# Fitting a nanobody to a DUF7253 protein

The site in question on this DUF7253 domain-containing protein poses a problem of mixed chemistry. Across its strands and short helix, serines and threonines lie among aliphatic and charged side chains. A binder must bury enough nonpolar surface to hold on, while giving new partners to the polar groups it takes away from water.

Target sequence: MSRFYGAIGFARQEQTAPGVYSDTIVEKDYRGELIQNMVRWDSKDSVNDDMRISNTLSIIADPYSQNHISEMRYVVWLGKKWKITSVTVERPRLKLELGGLYQ

Starting nanobody sequence: EVQLQASGGGLVQAGGSLRLSCAASRSMYNLHELGWYRQAPGKQRELVASINNDGLIIYPDSVKGRFAISRDNAENTVYLQMNSLKPEDTAVYYCNTRDYSGREFWGQGTQVTVSS

Folding the sequences together gives this model.
């Protein structure tokens, strides 16, 4: 079981001068389920540890997340910010693919 | 002003693949978001895939795992790889972009027809 309750970071990019941009961060809390996915070994002939572990987070969406999907950047989990690499819209949920740490 | 040219559509049997291309008339560095939409007769236009400048990709559940969007900034082109096509994917496919001021630009559509 992998219940989730945590913050999701949204960044709205604003142009502060010609060619200069800054981000305004909005964090909001969401509930959902964290699913740890294991991708099978990349090569059937390889003995390398090529197993990839990726996490999928299924959150219960609210009006803010539904209207600001393109601004999503990271999920706060275990004291760290994890980058959101893709979003699948599956009403009433959003499925988020997580990658490495958010810089 | 950005002009978008979509191509690569056609007729394909169910289970087949197509690759759509969308060429932009100018550099994509100033474009915030690029994507693909489709519209079947009598239906509303719907998002198929989008990618923004930060690399965030968005799909609806109906195409996840079958379609993949990518971009080539050197060629000013966005691609949509469509695999495992179904008759329900039959539609006119449009590419679209949005700049940082919120202006949208739409390409002419390309027809995709999937026969059973």
């Amino acid at each position: 079981m992998s219940r989730f309750y945590g913050a999701i970071g949204f960044a709205r990019q604003e142009q502060t001068a010609p060619g200069v941009y800054s981000d305004t961060i909005v964090e909001k809390d969401y509930r959902g389920e964290l699913i740890q996915n294991m991708v099978r070994w990349d090569s059937k002939d390889s003995v390398n540890d090529d197993m990839r572990i990726s996490n999928t987070l299924s959150i219960i969406a609210d009006p803010y997340s539904q209207n600001h999907i393109s601004e999503m950047r990271y999920v706060v989990w275990l004291g760290k910010k994890w980058k959101i690499t893709s979003v699948t819209v599956e009403r009433p949920r959003l499925k988020l693919e997580l990658g490495g740490l958010y810089q | 002003e950005v002009q978008l040219q979509a191509s690569g559509g056609g007729l394909v049997q169910a289970g087949g693949s197509l690759r759509l291309s969308c060429a932009a008339s100018r550099s994509m560095y100033n474009l915030h978001e690029l994507g693909w939409y489709r519209q079947a007769p009598g239906k509303q236009r719907e998002l198929v895939a989008s990618i923004n400048n930060d690399g965030l990709i968005i799909y609806p559940d109906s195409v996840k795992g079958r379609f993949a969007i990518s971009r080539d900034n050197a060629e000013n082109t966005v691609y949509l790889q469509m695999n495992s096509l179904k008759p329900e994917d039959t539609a006119v496919y449009y590419c679209n972009t949005r700049d940082y001021s919120g202006r949208e630009f739409w390409g002419q559509g390309t027809q995709v027809t999937v026969s059973s």

Residues are numbered sequentially along each chain, not by an antibody scheme. The structures and the effects of each change are computed by a model, not measured. Every substitution is in the binder, and each design is compared with its parent, the best sequence up to that point. The starting nanobody has no reliably modelled position on the target.

## CDR2 and the neighbouring loops

The first design, D54L+I58L+Y59S, removes a charge and an aromatic ring from CDR2 and reshapes an aliphatic side chain. None of the original residues has a known partner. Predicted affinity is lower, and the variant also fails to settle on the target, so no contact explains the drop.

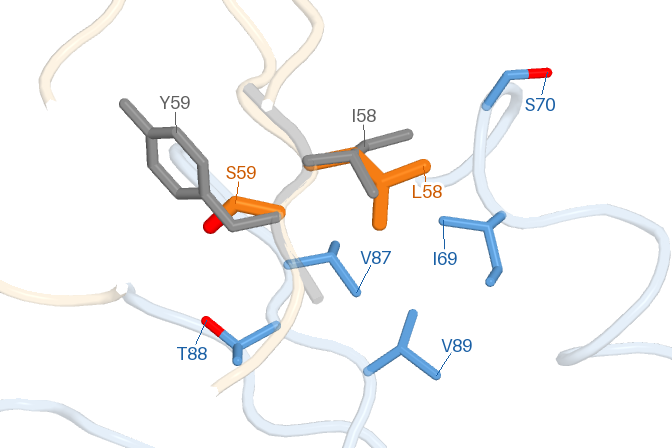
Binder substitutions I58L and Y59S near target I69, S70 and V87 to V89, with old side chains in gray, new ones in orange and target residues in blue. Throughout, dashed lines are the polar contacts of just the one model drawn; the description keeps to bonds found in a majority of the models.

L56W+I57L+Y59I rearranges the hydrophobic bulk of the same unplaced loop. This design is a poorer predicted binder. Its position stays uncertain, and the effects of its substitutions cannot be separated.

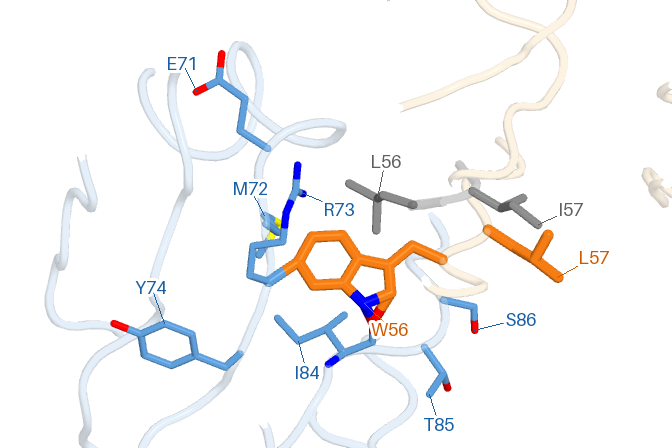
L56W and I57L, with target E71 to Y74 and I84 to S86.

G55K+I58V+Y100H replaces a flexible CDR2 glycine with lysine, shortens the isoleucine at 58 and puts an imidazole in CDR3, all at positions without established contacts. The calculation disfavors it and again finds no dependable binding mode.

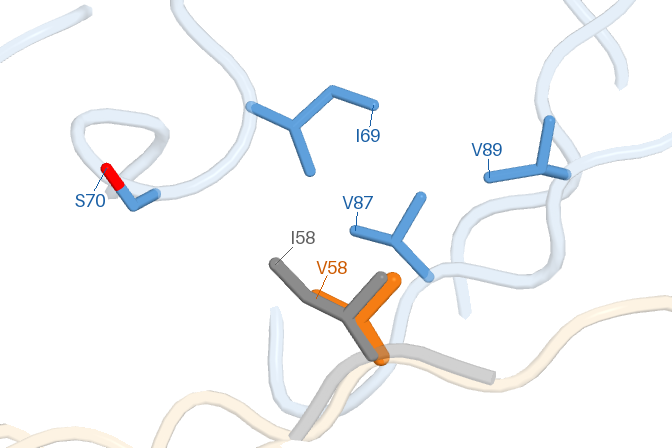
I58V, with target I69, S70, V87 and V89.

In CDR1, E33M exchanges a glutamate with no defined partner for a neutral side chain of similar length. Predicted affinity falls. The added nonpolar surface does not give the nanobody a settled place.

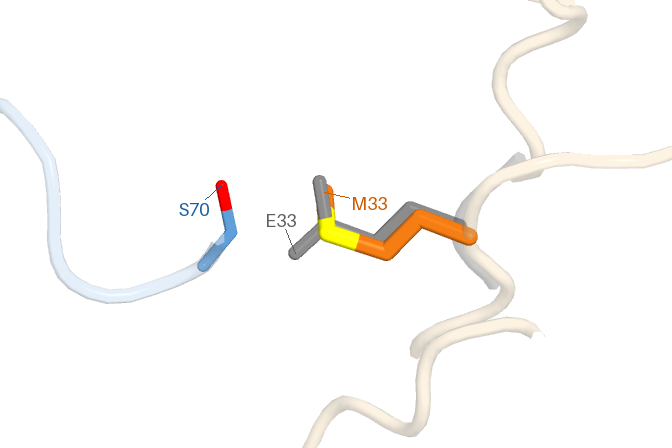
E33M beside target S70.

Next door, H32S trades a histidine, likewise unassigned, for a small hydroxyl-bearing residue. The predicted binding is essentially unchanged, and the serine makes no lasting contact with the target.

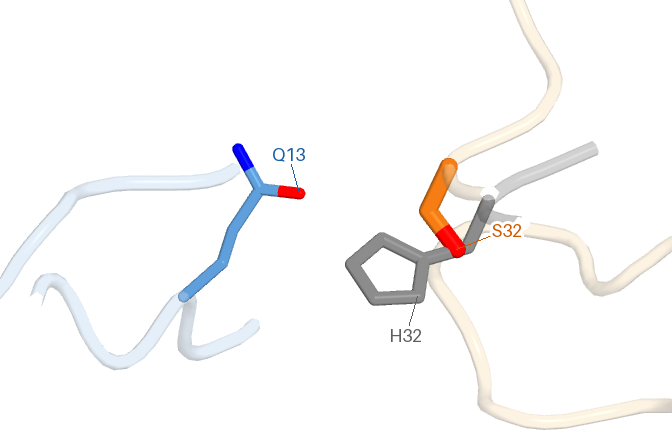
H32S beside target Q13.

I58M makes a branched CDR2 side chain, still without known contacts, linear and more flexible. The result is a poorer predicted binder, with a complex too uncertain to show why.

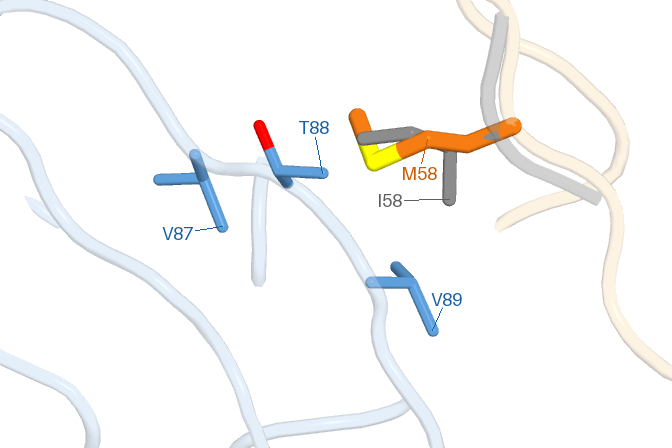
I58M near target V87, T88 and V89, with the old binder laid onto the new pose.

E33Y+L56S+Y59F adds a ring to CDR1, makes position 56 small and polar, and removes the hydroxyl at 59. The parent offers no trustworthy contacts for these residues. The design is disfavored by the calculation and remains unplaced, so the starting sequence is still the parent.

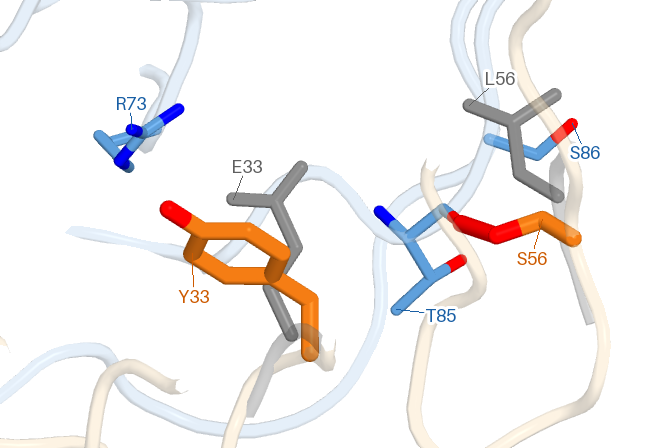
L56S and E33Y near target R73, T85 and S86, with the old binder laid onto the new pose.

I57L, now on its own, moves the branch point of a CDR2 side chain that has no established partner. Predicted affinity is much higher, and this design becomes the parent. The nanobody takes up a defined position, in which L57 packs against target S86 while its backbone hydrogen-bonds to the backbone of target T85 and V87. Binder Y59 continues the pattern with target V87 and V89, so CDR2 lies along the target strand like an added strand of a sheet.

Either isomer could make these backbone bonds in principle. Leucine, which branches farther from the main chain, may simply fit better over S86. The same substitution was part of the disfavored L56W+I57L+Y59I, which shows how companions can hide a useful change.

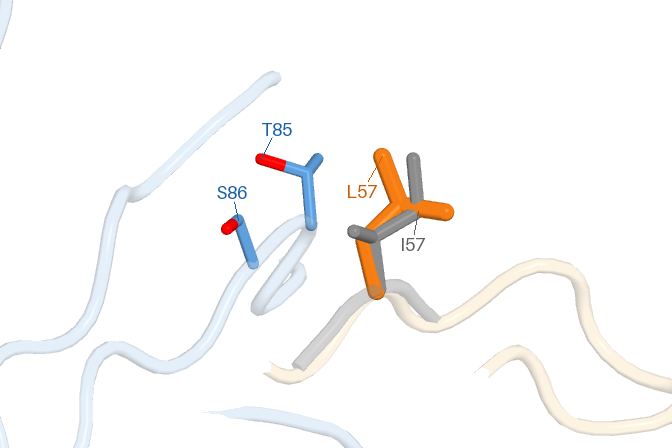
I57L, with target T85 and S86.

L57A+I58N+Y59F alters that stretch. In the parent, L57 and Y59 pair with the target strand, and I58 packs against target I69 and S70. The modelled interface deteriorates sharply, and the defined position is lost. Trimming the leucine and making 58 polar plausibly remove packing that supports the backbone bonds, although no single substitution can be blamed.

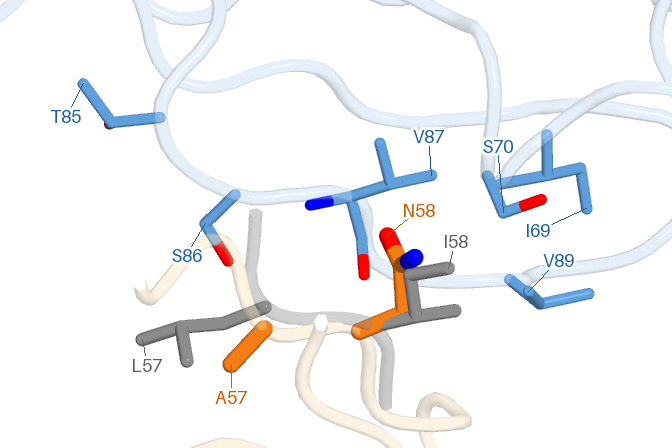
L57A and I58N near target I69, S70, T85 to V87 and V89, with the variant laid onto the parent's pose.

## The loops around the target helix

H32V+E33D+S101G changes residues at the margins of the interface. Binder H32 grazes target Q13 and S70, E33 only brushes S70, and S101 has no persistent contact. This is a better predicted binder, and all three substitutions are carried forward. D33 now hydrogen-bonds to target S70, while V32 and G101 make no stable contact. The shorter acid may hold its carboxylate in a better place for the serine, but its contribution is not isolated.

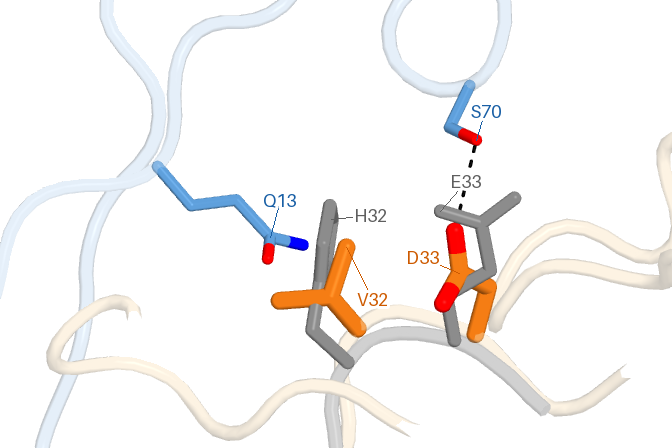
E33D and H32V, with target Q13 and S70.

V32Y puts a large polar ring where the valine reaches no target residue consistently. Predicted affinity stays about level, and the parent is kept. Y32 hydrogen-bonds to the backbone of target S70, and binder R98 also gains a bond to S70, but the one from D33 disappears. The gains and the loss may roughly cancel, since new hydrogen bonds need not add much when they displace an existing one.

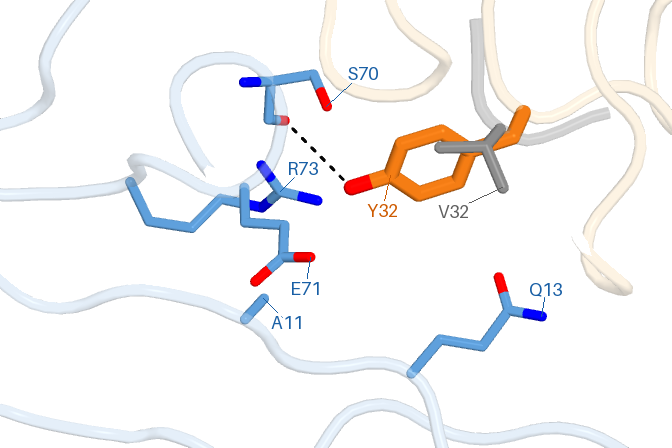
V32Y, with target A11, Q13, S70, E71 and R73.

N30Q+D54W+L57F enlarges each residue it changes. Binder N30 has no regular partner, D54 rests against target R73, and L57 pairs with the strand, both packing on target S86 and bonding to it through its own backbone. The calculation disfavors the design. Q30 still makes no steady contact, whereas W54 spreads over target S70, E71 and R73. F57 keeps the strand pairing and packing but loses the bond to S86, and D33 loses its bond to S70. The rings may add contact at the expense of polar geometry.

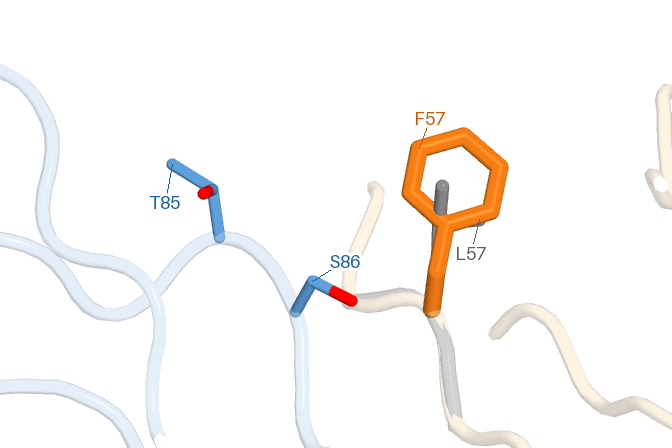
L57F, with target T85 and S86.

V32Y+N52V+D54S+D99T revisits the tyrosine in new company. In the parent, V32 and D99 lack steady contacts, N52 hydrogen-bonds to the backbone of target S70, and D54 lies against target R73. The modelled interface improves, making this the new parent.

Y32 packs against target Q13 and S70 and bonds to the S70 backbone, while V52 packs on S70. S54 keeps the contact with R73 and adds a hydrogen bond to it. T99 has no steady contact, and R98 again replaces D33 as a partner for S70. One reading is that tyrosine takes over the polar job of N52, leaving valine to supply nonpolar cover. Because V32Y alone was neutral, the gain appears to need at least one of the other substitutions.

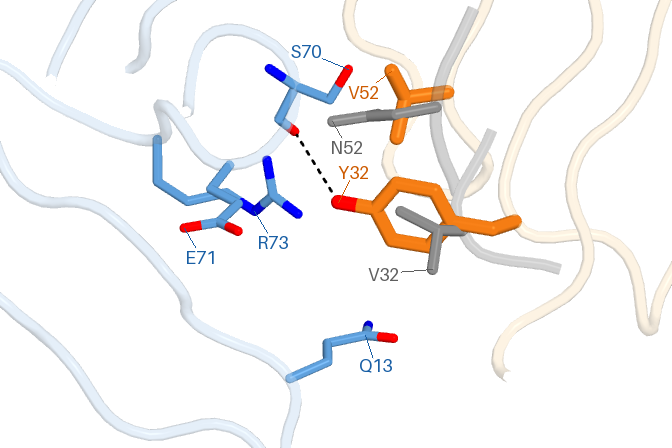
V32Y and N52V, with target Q13, S70, E71 and R73.

## CDR2 and CDR3 against the target strands

G55S+Y59W+Y100F changes a glycine that just reaches target T85, the tyrosine whose backbone pairs with target V87 and V89, and the CDR3 tyrosine lying on target Q13 and Y21. Predicted affinity is much lower. Yet each new residue keeps its predecessor's contacts. Elsewhere, binder K64 gains a hydrogen bond to target T88, and binder L56 no longer packs on V87. Lost glycine flexibility or the bulkier ring at 59 might shift CDR2, but the contacts do not account well for so large a loss.

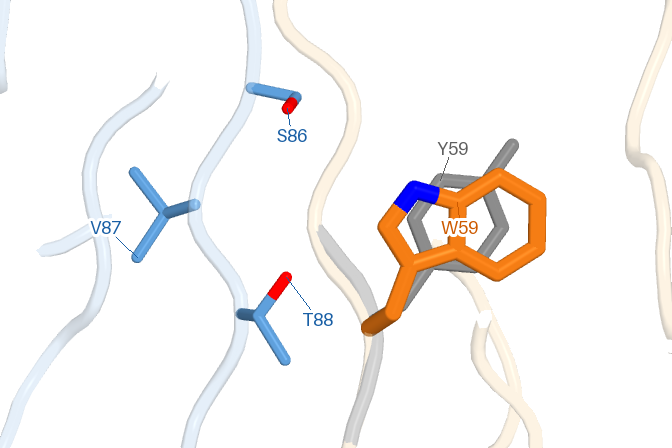
Y59W, with target S86, V87 and T88.

Y32L+L57Y+R98H+Y100F touches all three loops. Binder Y32 and R98 hydrogen-bond to target S70, L57 pairs with the strand, and Y100 covers target Q13 and Y21. The design is a far poorer predicted binder and has no reliable placement. Leucine cannot replace the tyrosine's side-chain hydrogen bond, histidine lacks arginine's reach, and a ring at 57 may fit less well. Any of these could contribute, as could the hydroxyl removed at 100.

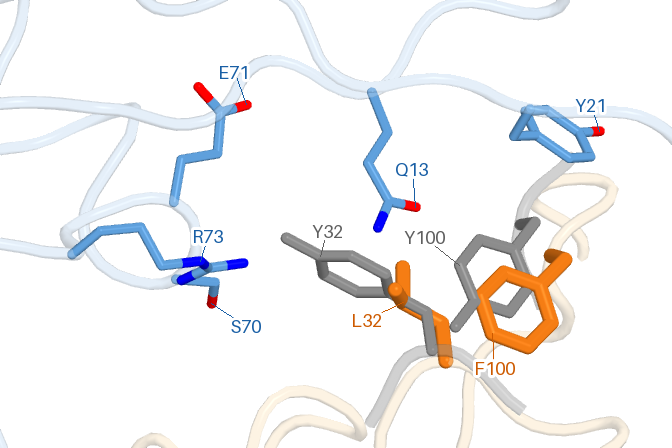
Y100F and Y32L near target Q13, Y21, S70, E71 and R73, with the variant laid onto the parent's pose.

L56F enlarges a leucine that nestles between helix and strand, against target S70, I84, T85, S86 and V87. The calculation strongly disfavors it, and the complex loses its defined arrangement. Both side chains are hydrophobic, so shape is the likely cause. A rigid ring may not fit this space while the adjoining backbone stays paired.

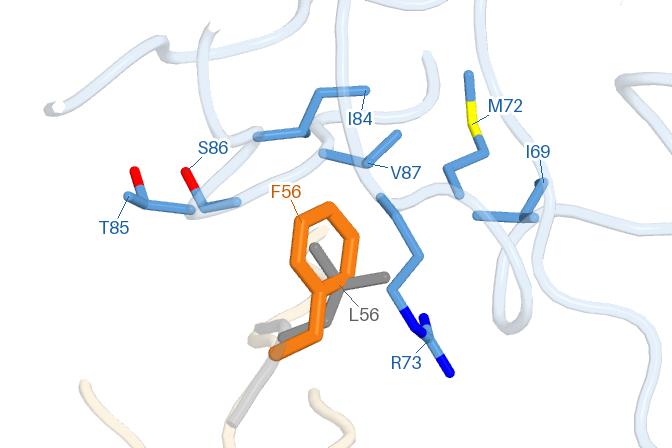
L56F near target I69, M72, R73 and I84 to V87, with the variant laid onto the parent's pose.

## The interface as a whole

The best design is the one produced by V32Y+N52V+D54S+D99T. Relative to the start it carries H32Y+E33D+N52V+D54S+I57L+D99T+S101G, with a confidently modelled interface and much higher predicted affinity.

Final nanobody sequence: EVQLQASGGGLVQAGGSLRLSCAASRSMYNLYDLGWYRQAPGKQRELVASIVNSGLLIYPDSVKGRFAISRDNAENTVYLQMNSLKPEDTAVYYCNTRTYGGREFWGQGTQVTVSS

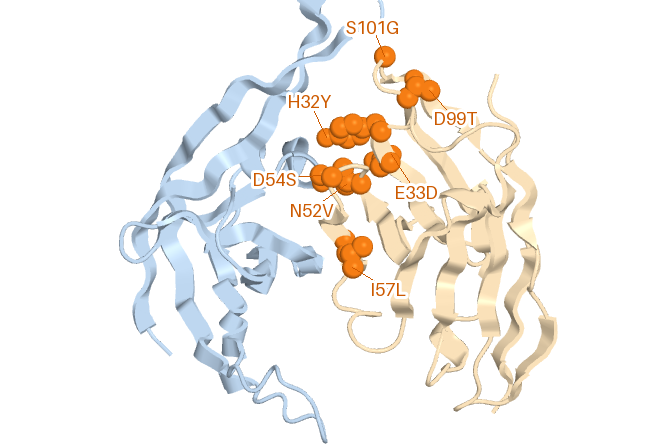
The final complex, with the target in pale blue, the binder in pale orange and side chains that differ from the start as orange spheres.

The predictions favor a binder that pairs its backbone with the target strand from T85 to V89. Binder positions 57 and 59 do this, and framework D61 extends the pairing at V89, although its charge sits close to the like charge of target E90. Framework K64 bonds to target S86 and packs on T88. The clearest side-chain preferences are leucine at 56 and 57, each supported by a single-substitution comparison. Beside them, the best design keeps I58 against the helix and tyrosine at 59.

Around target S70, the favored arrangement combines hydrogen bonds from binder Y32 and R98 with compact packing from V52. A small polar residue at 54 meets target R73, and the ring of binder Y100 covers target Q13 and Y21. These preferences rest on combined changes or retained residues and are less certain.

The calculations argue against phenylalanine at 56 and, more tentatively, against larger rings at 54, 57 and 59 or stripping the nonpolar side chains from 57 and 58. They favor closely fitting aliphatic residues along the paired backbone, with polar groups placed to meet the helix and R73.